Mutational analysis of a nanobody against a colicin D immunity protein domain

The target is a colicin D immunity protein domain-containing protein from Eubacteriales.

Target sequence: MNELQNILWRIAEFLGDEAAKENDLSLWLEFFICENYETISAISADIARFLNDDIVDICEQTEPGLEGTQFRKQIADAYYKLLEMVKRVNDANAHQ

Starting nanobody, numbered sequentially along the chain: QVQLQESGGGLVQAGGSLRLSCAASGSTFRFIMSGWYRQAPGKQRELLASIILGGATNYADSVKDRFTISRDNAKNTVYLQINSLKPEDTAVYYCNSENIPGSRLLATYWGQGTQVTVSS

Predicted starting complex, target first:
């Protein structure tokens, strides 16, 4: 799996596990997106910007000790948008 | 080999309801996203509803309030409840599901479709 696919799977694991801690995902996303920005941008500059701007912004709204449906809902809504972007790149690469 | 099979279609009178099912076989991976579509003769296929892993949903405005998508992860099955059916809902209904393969960014799998016919 490439770095973008790791992000897609990591968010999916969180959304599929009601017991998963929001802060664990939040810290991982901020680190992983920052560390792999150039590699992801080589796949799609638009996807890398969305990750860094929209998803990292959601992560920054999470503070130690904060819990609630807002982070999980915001991540789910952002994940829908991310999946749409990935589908467009995937379809373009397949030359359908 | 992942295979999707729709069921639950048929002939129904206007105002009636049907529950469509989309069962997946051949994979142990959970799908990250699934959707229901329909296509009437001579028309483009349209997205009706989608659901991601974790249960968040989206609906086309045309079917909001009448259609409900759900998933049962233990049965690897996605459902579409279609209520207050109208003759205009007559179409072949398709499901799809997506996962993260090793060879490309996403893999999308389609069922073969189930016919829904609404009589007046």
């Amino acid at each position: 799996m490439n770095e973008l696919q790791n992000i897609l799977w990591r968010i999916a694991e969180f959304l599929g596990d009601e017991a998963a801690k929001e802060n664990d995902l939040s810290l991982w996303l901020e680190f992983f997106i920052c560390e792999n920005y150039e590699t992801i941008s080589a796949i799609s500059a638009d996807i890398a910007r969305f990750l860094n701007d929209d998803i990292v912004d959601i992560c920054e709204q999470t503070e130690p000790g904060l819990e609630g449906t807002q982070f999980r809902k915001q991540i789910a809504d952002a994940y829908y948008k991310l999946l749409e972007m990935v589908k467009r790149v995937n379809d373009a690469n397949a030359h359908q | 080999q992942v295979q999707l099979q729709e069921s639950g279609g048929g002939l129904v009178q206007a105002g009636g309801s049907l529950r469509l099912s989309c069962a997946a076989s051949g994979s142990t991976f959970r799908f990250i996203m699934s959707g229901w579509y329909r296509q009437a003769p001579g028309k483009q296929r349209e997205l009706l509803a989608s659901i991601i892993l974790g249960g968040a949903t989206n609906y086309a405005d045309s079917v909001k309030d009448r259609f409900t998508i759900s998933r049962d992860n233990a049965k690897n099955t996605v459902y579409l409840q279609i209520n207050s059916l109208k003759p205009e809902d007559t179409a072949v209904y398709y499901c799809n599901s997506e996962n993260i393969p090793g060879s490309r960014l996403l893999a999308t799998y389609w069922g073969q479709g189930t016919q829904v016919t609404v009589s007046s």

All structures and outcomes described here come from computational prediction rather than measurement.

With N58R+S103D introduced, the predicted affinity of the binder for the target rises. In CDR2, Arg58 lies against target Tyr80 as the asparagine did, while CDR3 position 103 makes no lasting contact in either form. The contacts do not explain the gain or assign it to either mutation. This variant becomes the parent sequence.

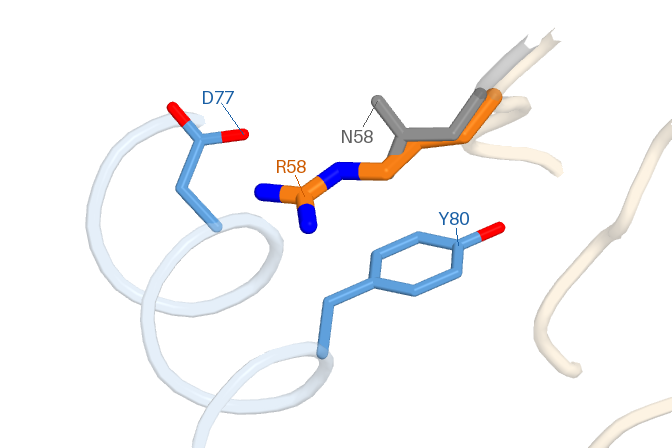
N58R beside target Asp77 and Tyr80, with the old side chain in gray, the new one in orange and target residues in blue. Dashes in these pictures mark polar contacts in a single prediction; the text follows the consensus of the predictions, so the two can differ.

Modelling I100F suggests poorer binding, and the parent sequence is retained. Ile100 in CDR3 rests against target Met1, Gln5, Leu8 and Trp9. Phenylalanine exchanges target Met1 for Leu83 and adds a backbone hydrogen bond to target Trp9, but binder Leu105 loses its bond to target Asn90. The larger ring may displace the loop.

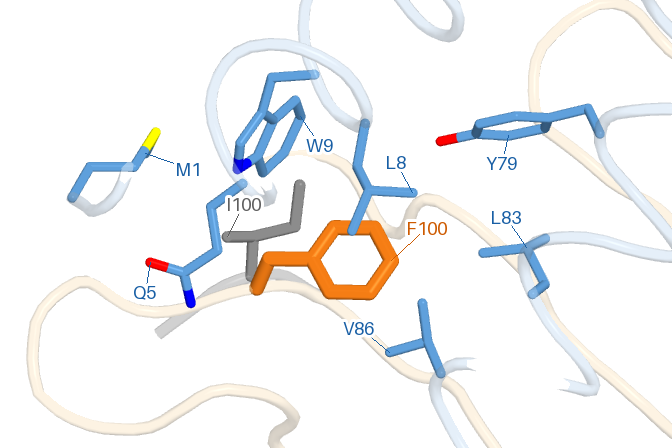
I100F among target Met1, Gln5, Leu8, Trp9 and Leu83.

In comparison to the parent sequence, the binder carrying L105Q shows a large loss of predicted affinity and is discarded. Leu105 in CDR3 covers target Val86, Val89 and Asn90, whereas the variant cannot be placed reliably on the target. A polar amide is probably a poor partner for the two valines.

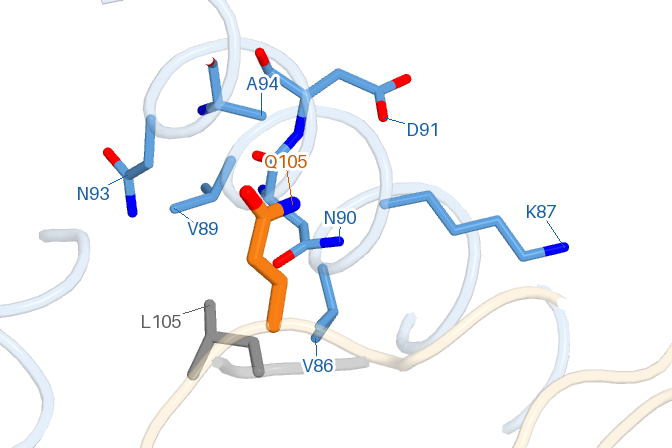
L105Q laid onto the parent pose, near target Val86, Val89 and Asn90.

The L53P variant is predicted to be the stronger binder and becomes the parent sequence. Leu53 in CDR2 touches target Ala12 and Gly16, while proline meets target Ala12, Leu15 and Tyr79. Binder Ile32 leaves target Trp9 and Ala12 and forms a backbone hydrogen bond to target Tyr79, and binder Ser50 gains a hydrogen bond to target Tyr80. The compact, rigid ring may settle the loop against this hydrophobic patch.

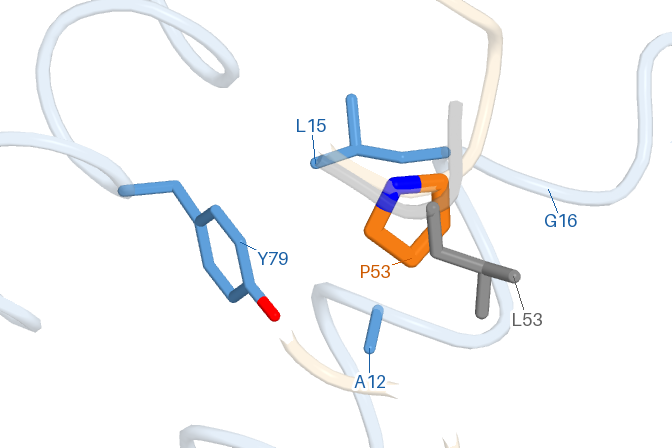
L53P with target Ala12, Leu15, Gly16 and Tyr79.

If the binder acquires E98R, the complex is expected to be far less stable, so glutamate stays. Glu98 in CDR3 forms a salt bridge with target Lys87. With arginine, the binder adopts a different pose, in which the new side chain bonds to the backbone of target Gly16. Repulsion between like charges plausibly disfavors the original arrangement.

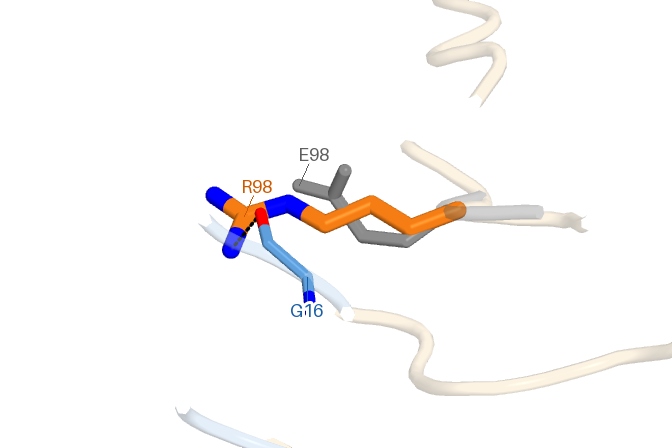
E98R near target Gly16, with the old binder laid onto the new pose.

The M33I variant brings neither gain nor loss in predicted binding and is not carried forward. In CDR1, isoleucine contacts target Tyr80 and Leu83 just as methionine does, suggesting that either hydrophobic side chain serves, although binder Ser50 loses a hydrogen bond to target Tyr80.

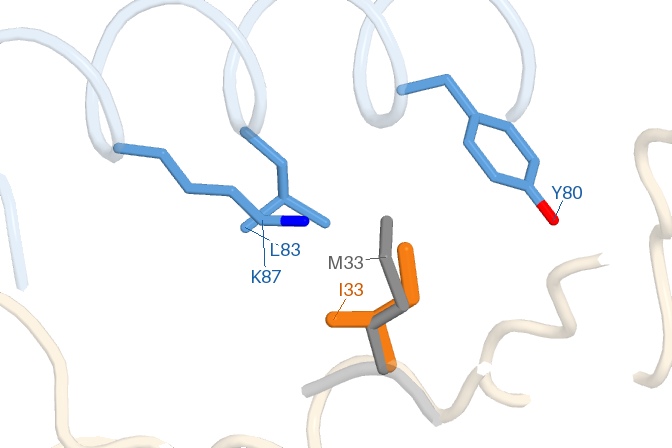
M33I with target Tyr80, Leu83 and Lys87.

With E98R+N99G introduced, predicted affinity falls sharply, and the pair is rejected. No dependable binding mode emerges. Binder Asn99 has no persistent target contact, and replacing it with flexible glycine fails to rescue the charge reversal opposite target Lys87, which is already damaging alone.

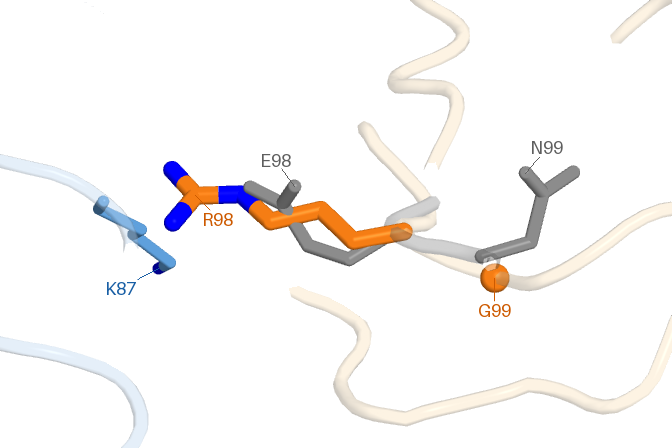
E98R+N99G laid onto the parent pose, near target Lys87.

Modelling L106I+T108D suggests unchanged binding, so the parent sequence stands. In CDR3, Ile106 preserves the leucine's contact with target Val86 and its backbone hydrogen bond to target Asn90, but no longer reaches target Lys87. Binder position 108 makes no stable contact, which may explain why a charge is tolerated there.

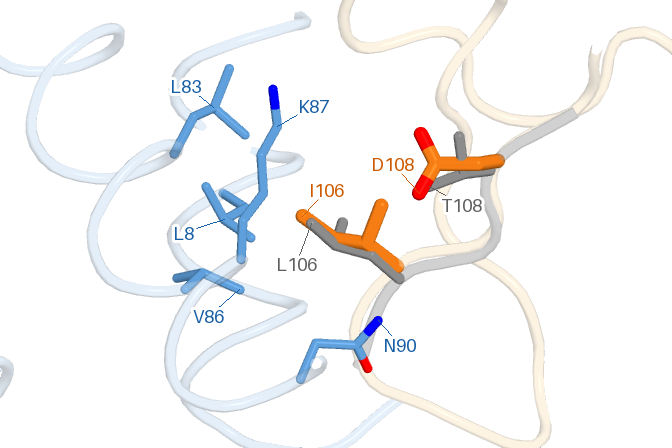
L106I+T108D with target Val86, Lys87 and Asn90.

Relative to the parent sequence, the binder carrying I52A+L105K shows a large loss of predicted affinity and is dropped. Its position on the target is uncertain. Alanine removes most of the CDR2 side chain that lies on target Ala76, Tyr79 and Tyr80, while lysine would bring a charge toward target Val86 and Val89. Either change could be responsible.

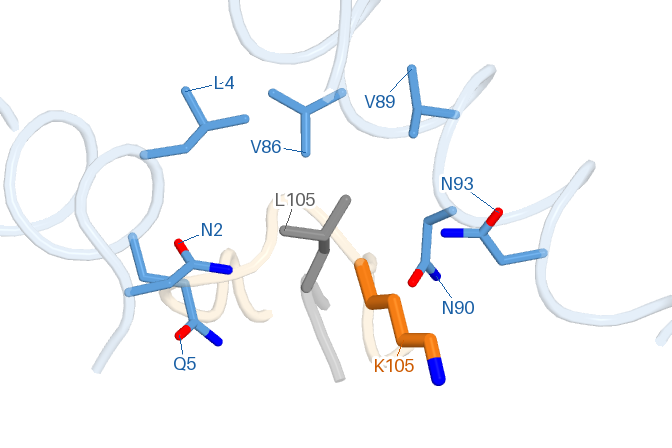
L105K laid onto the parent pose, near target Val86, Val89 and Asn90.

The M33L+S50F variant is predicted to be much the weaker binder and is set aside. Binder Leu33 keeps the methionine's contact with target Leu83 but loses target Tyr80. In CDR2, Phe50 leans on that tyrosine without the hydrogen bonds that serine makes. Lost polar contacts and altered packing may both contribute.

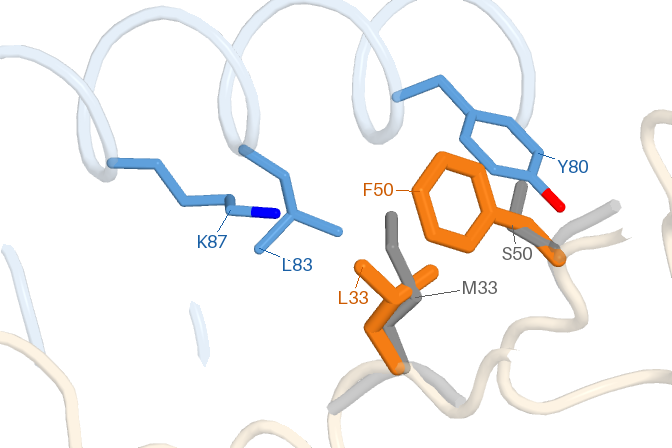
M33L+S50F with target Tyr80, Leu83 and Lys87.

If the binder acquires A56I, the complex is expected to be about as stable as before, and alanine is kept. This CDR2 residue retains its backbone hydrogen bond to target Tyr80 and now reaches target Ala76. Binder Ser50 loses its own backbone bond to the tyrosine, perhaps offsetting the added packing.

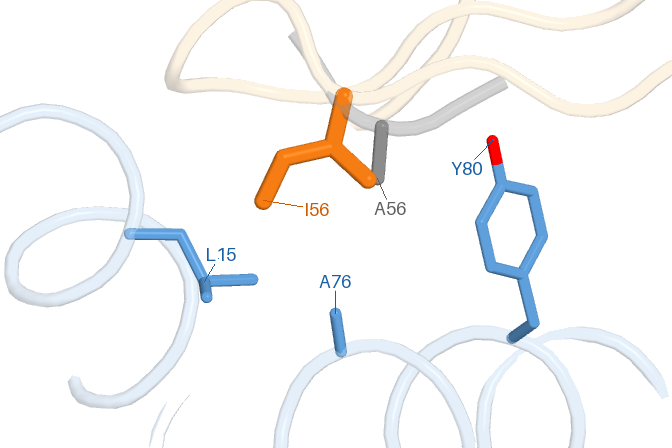
A56I with target Leu15, Ala76 and Tyr80.

The M33I+R104S variant yields no predicted gain or loss and is not adopted. Binder Ile33 again sits against target Tyr80 and Leu83. CDR3 position 104 bonds to target Gln5 through its backbone, an interaction that serine supplies as readily as arginine.

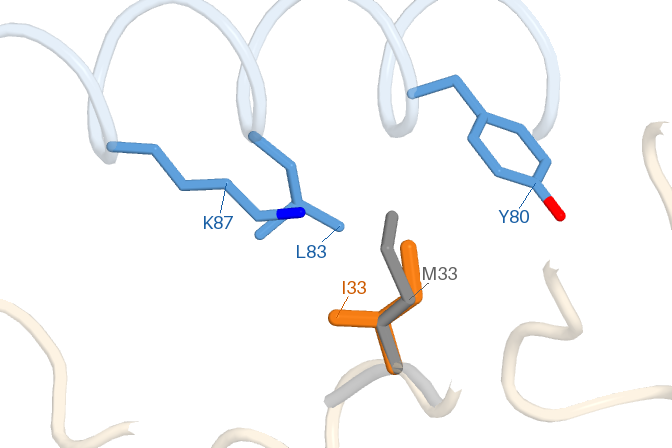
M33I beside target Tyr80, Leu83 and Lys87.

With I51V+L105V introduced, predicted affinity holds steady, leaving the parent sequence in place. CDR2 position 51 only grazes target Tyr80 with either side chain. Binder Val105 gives up the leucine's contacts with target Val86, Val89 and Asn90 and rests on target Gln5, so those particular contacts appear dispensable when the residue remains hydrophobic.

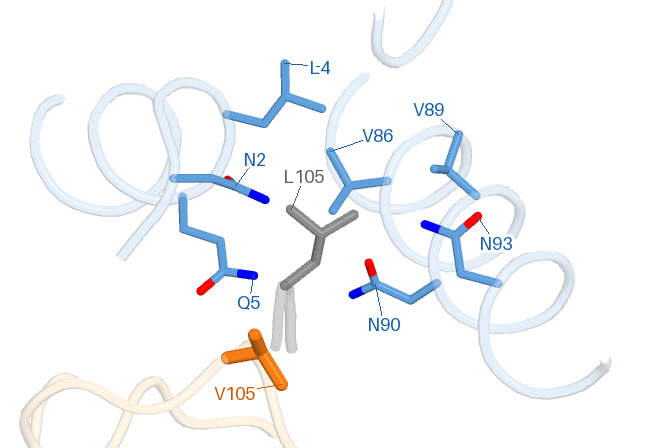
L105V with target Gln5, Val86, Val89 and Asn90.

Modelling F31T+S50T suggests unchanged binding, and neither mutation is retained. In CDR1, Phe31 merely brushes target Trp9 and Ala12, and threonine brushes only the former. Binder Thr50 preserves the serine's hydrogen bonds to target Tyr80 and adds packing, consistent with a small hydroxyl side chain suiting this site.

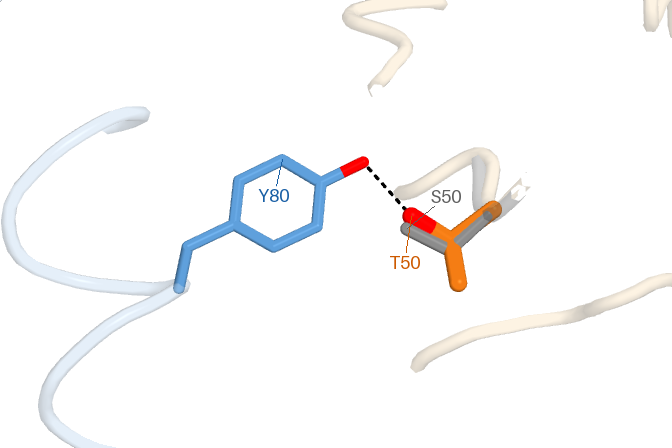
S50T beside target Tyr80.

Compared with the parent sequence, the binder carrying P53L+R58N shows a large loss of predicted affinity and is rejected. Binder Leu53 touches target Ala12 but misses Leu15 and Tyr79. Binder Asn58 still meets target Tyr80 but lacks the salt bridge to target Asp77 that Arg58 makes in the current parent. Only S103D separates this variant from the starting nanobody, so that mutation alone does not account for the earlier gains.

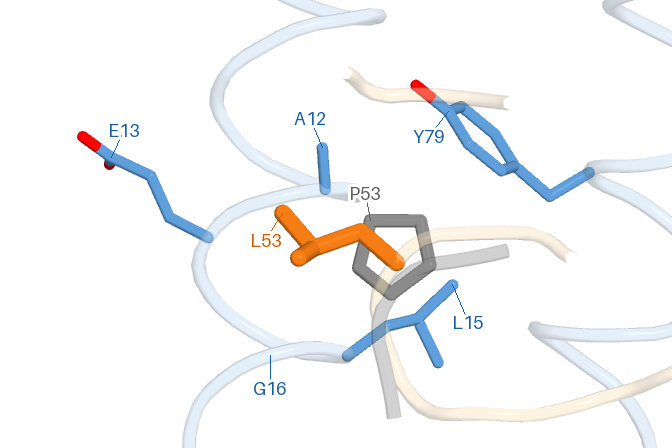
P53L with target Ala12, Leu15 and Tyr79.

The G54I+R58M variant is predicted to be a far weaker binder and is discarded. Gly54 in CDR2 scarcely meets the target, whereas isoleucine contacts target Leu15, Gly16 and Glu18 and forms a backbone hydrogen bond with that leucine. Binder Met58 stays on target Tyr80 but cannot form the salt bridge to target Asp77, and binder Ile32 and Ser50 lose hydrogen bonds. The missing charge, a shifted loop or both may outweigh the new contacts.

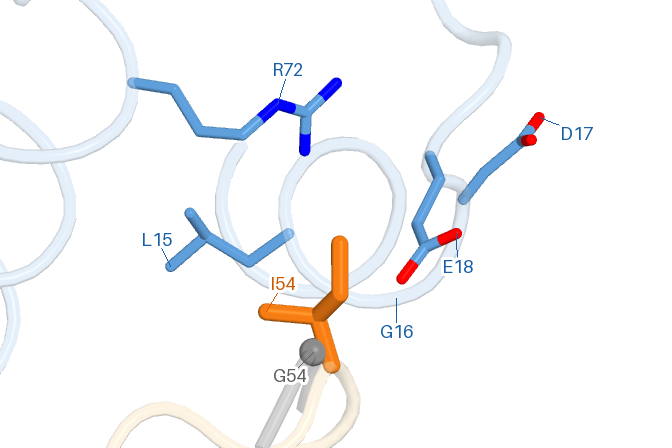
G54I with target Leu15, Gly16 and Glu18.

If the binder acquires R58G+L105S, the complex is expected to be far less stable, so the parent sequence stands. The variant finds no well-defined placement. Glycine removes the side chain that engages target Asp77 and Tyr80, and serine replaces a hydrophobic partner of target Val86 and Val89 with a small polar one. Their effects cannot be separated here.

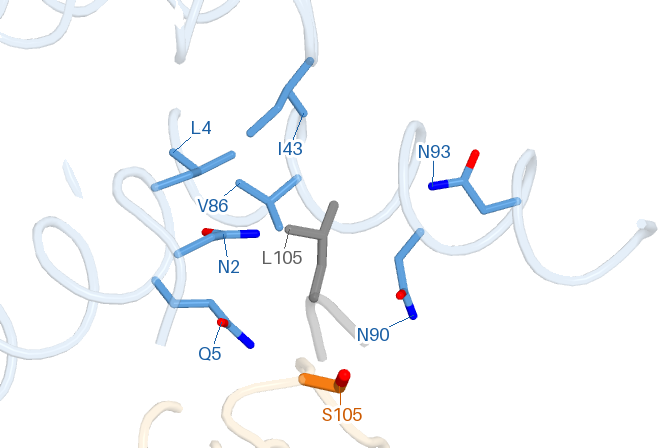
L105S laid onto the parent pose, near target Gln5, Val86 and Asn90.

The L105F variant offers no predicted gain or loss, and leucine is kept. Like valine, phenylalanine contacts target Gln5 instead of target Val86, Val89 and Asn90. Tolerance of such different shapes suggests that hydrophobic character matters more here than exact fit.

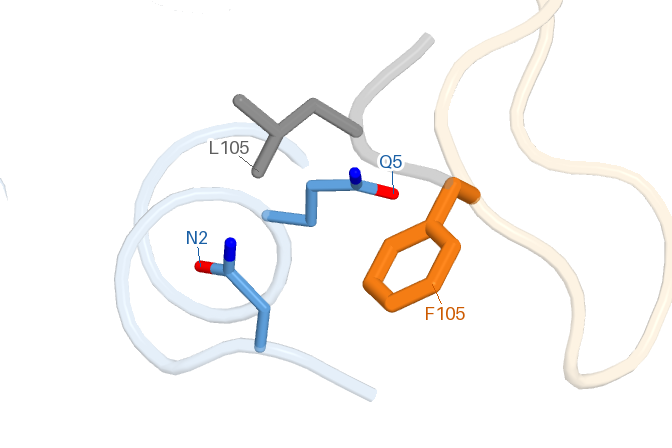
L105F near target Asn2 and Gln5, with the old binder laid onto the new pose.

With F31I+L105I introduced, predicted affinity is essentially unchanged, and the pair is not carried forward. Binder Ile31 loses the phenylalanine's marginal contacts. Binder Ile105 keeps the backbone hydrogen bond to target Gln5 without the leucine's packing, again suggesting that several nonpolar side chains can serve.

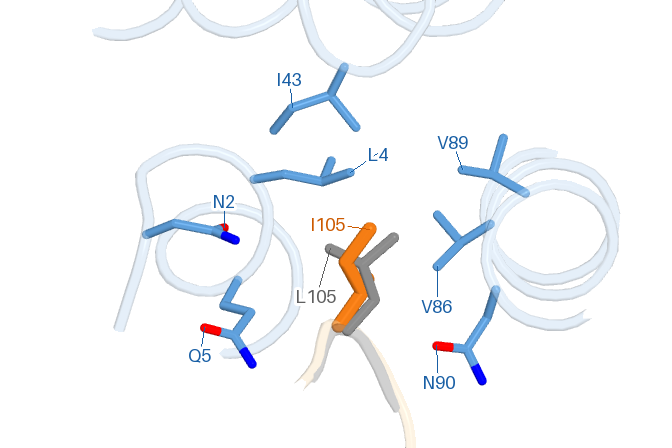
L105I with target Gln5, Val86, Val89 and Asn90.

The best design overall carries L53P+N58R+S103D. It is predicted to bind far better than the starting nanobody, and its interface is modelled with confidence.

Final sequence: QVQLQESGGGLVQAGGSLRLSCAASGSTFRFIMSGWYRQAPGKQRELLASIIPGGATRYADSVKDRFTISRDNAKNTVYLQINSLKPEDTAVYYCNSENIPGDRLLATYWGQGTQVTVSS

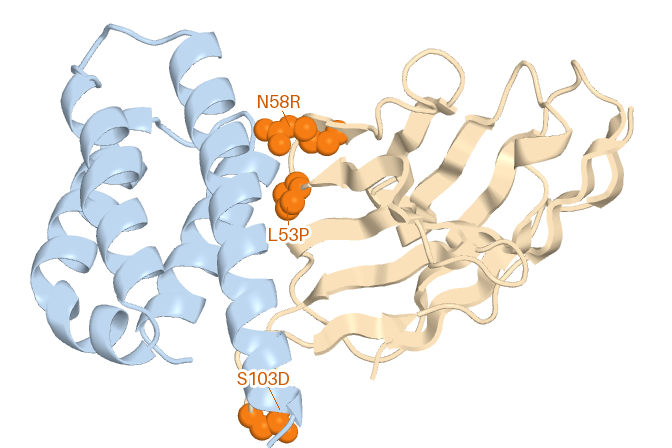
The final complex, with the target in pale blue, the binder in pale orange and side chains that differ from the start as orange spheres.

The predictions favor a binder that surrounds target Tyr79, Tyr80 and Leu83 with CDR1 and CDR2. On the binder, this means methionine or isoleucine at 33, serine or threonine at 50, and proline rather than leucine at 53, where it also reaches target Ala12 and Leu15. Binder Ile52 and Arg58, the latter paired with target Asp77, also appear worth keeping, although the evidence at 50, 52 and 58 comes only from combined mutations.

In CDR3, the predictions favor Glu98 opposite target Lys87, isoleucine over phenylalanine at 100 against target Leu8 and Trp9, and a hydrophobic residue at 105, with the loop backbone bonding to target Gln5 and Asn90. Binder positions 31, 51, 56, 104, 106 and 108 accept the replacements tried without benefit. The changes to avoid are charge reversal at 98, polar or charged residues at 105 and, less certainly, a bulky ring at 50 or removal of the positive charge at 58.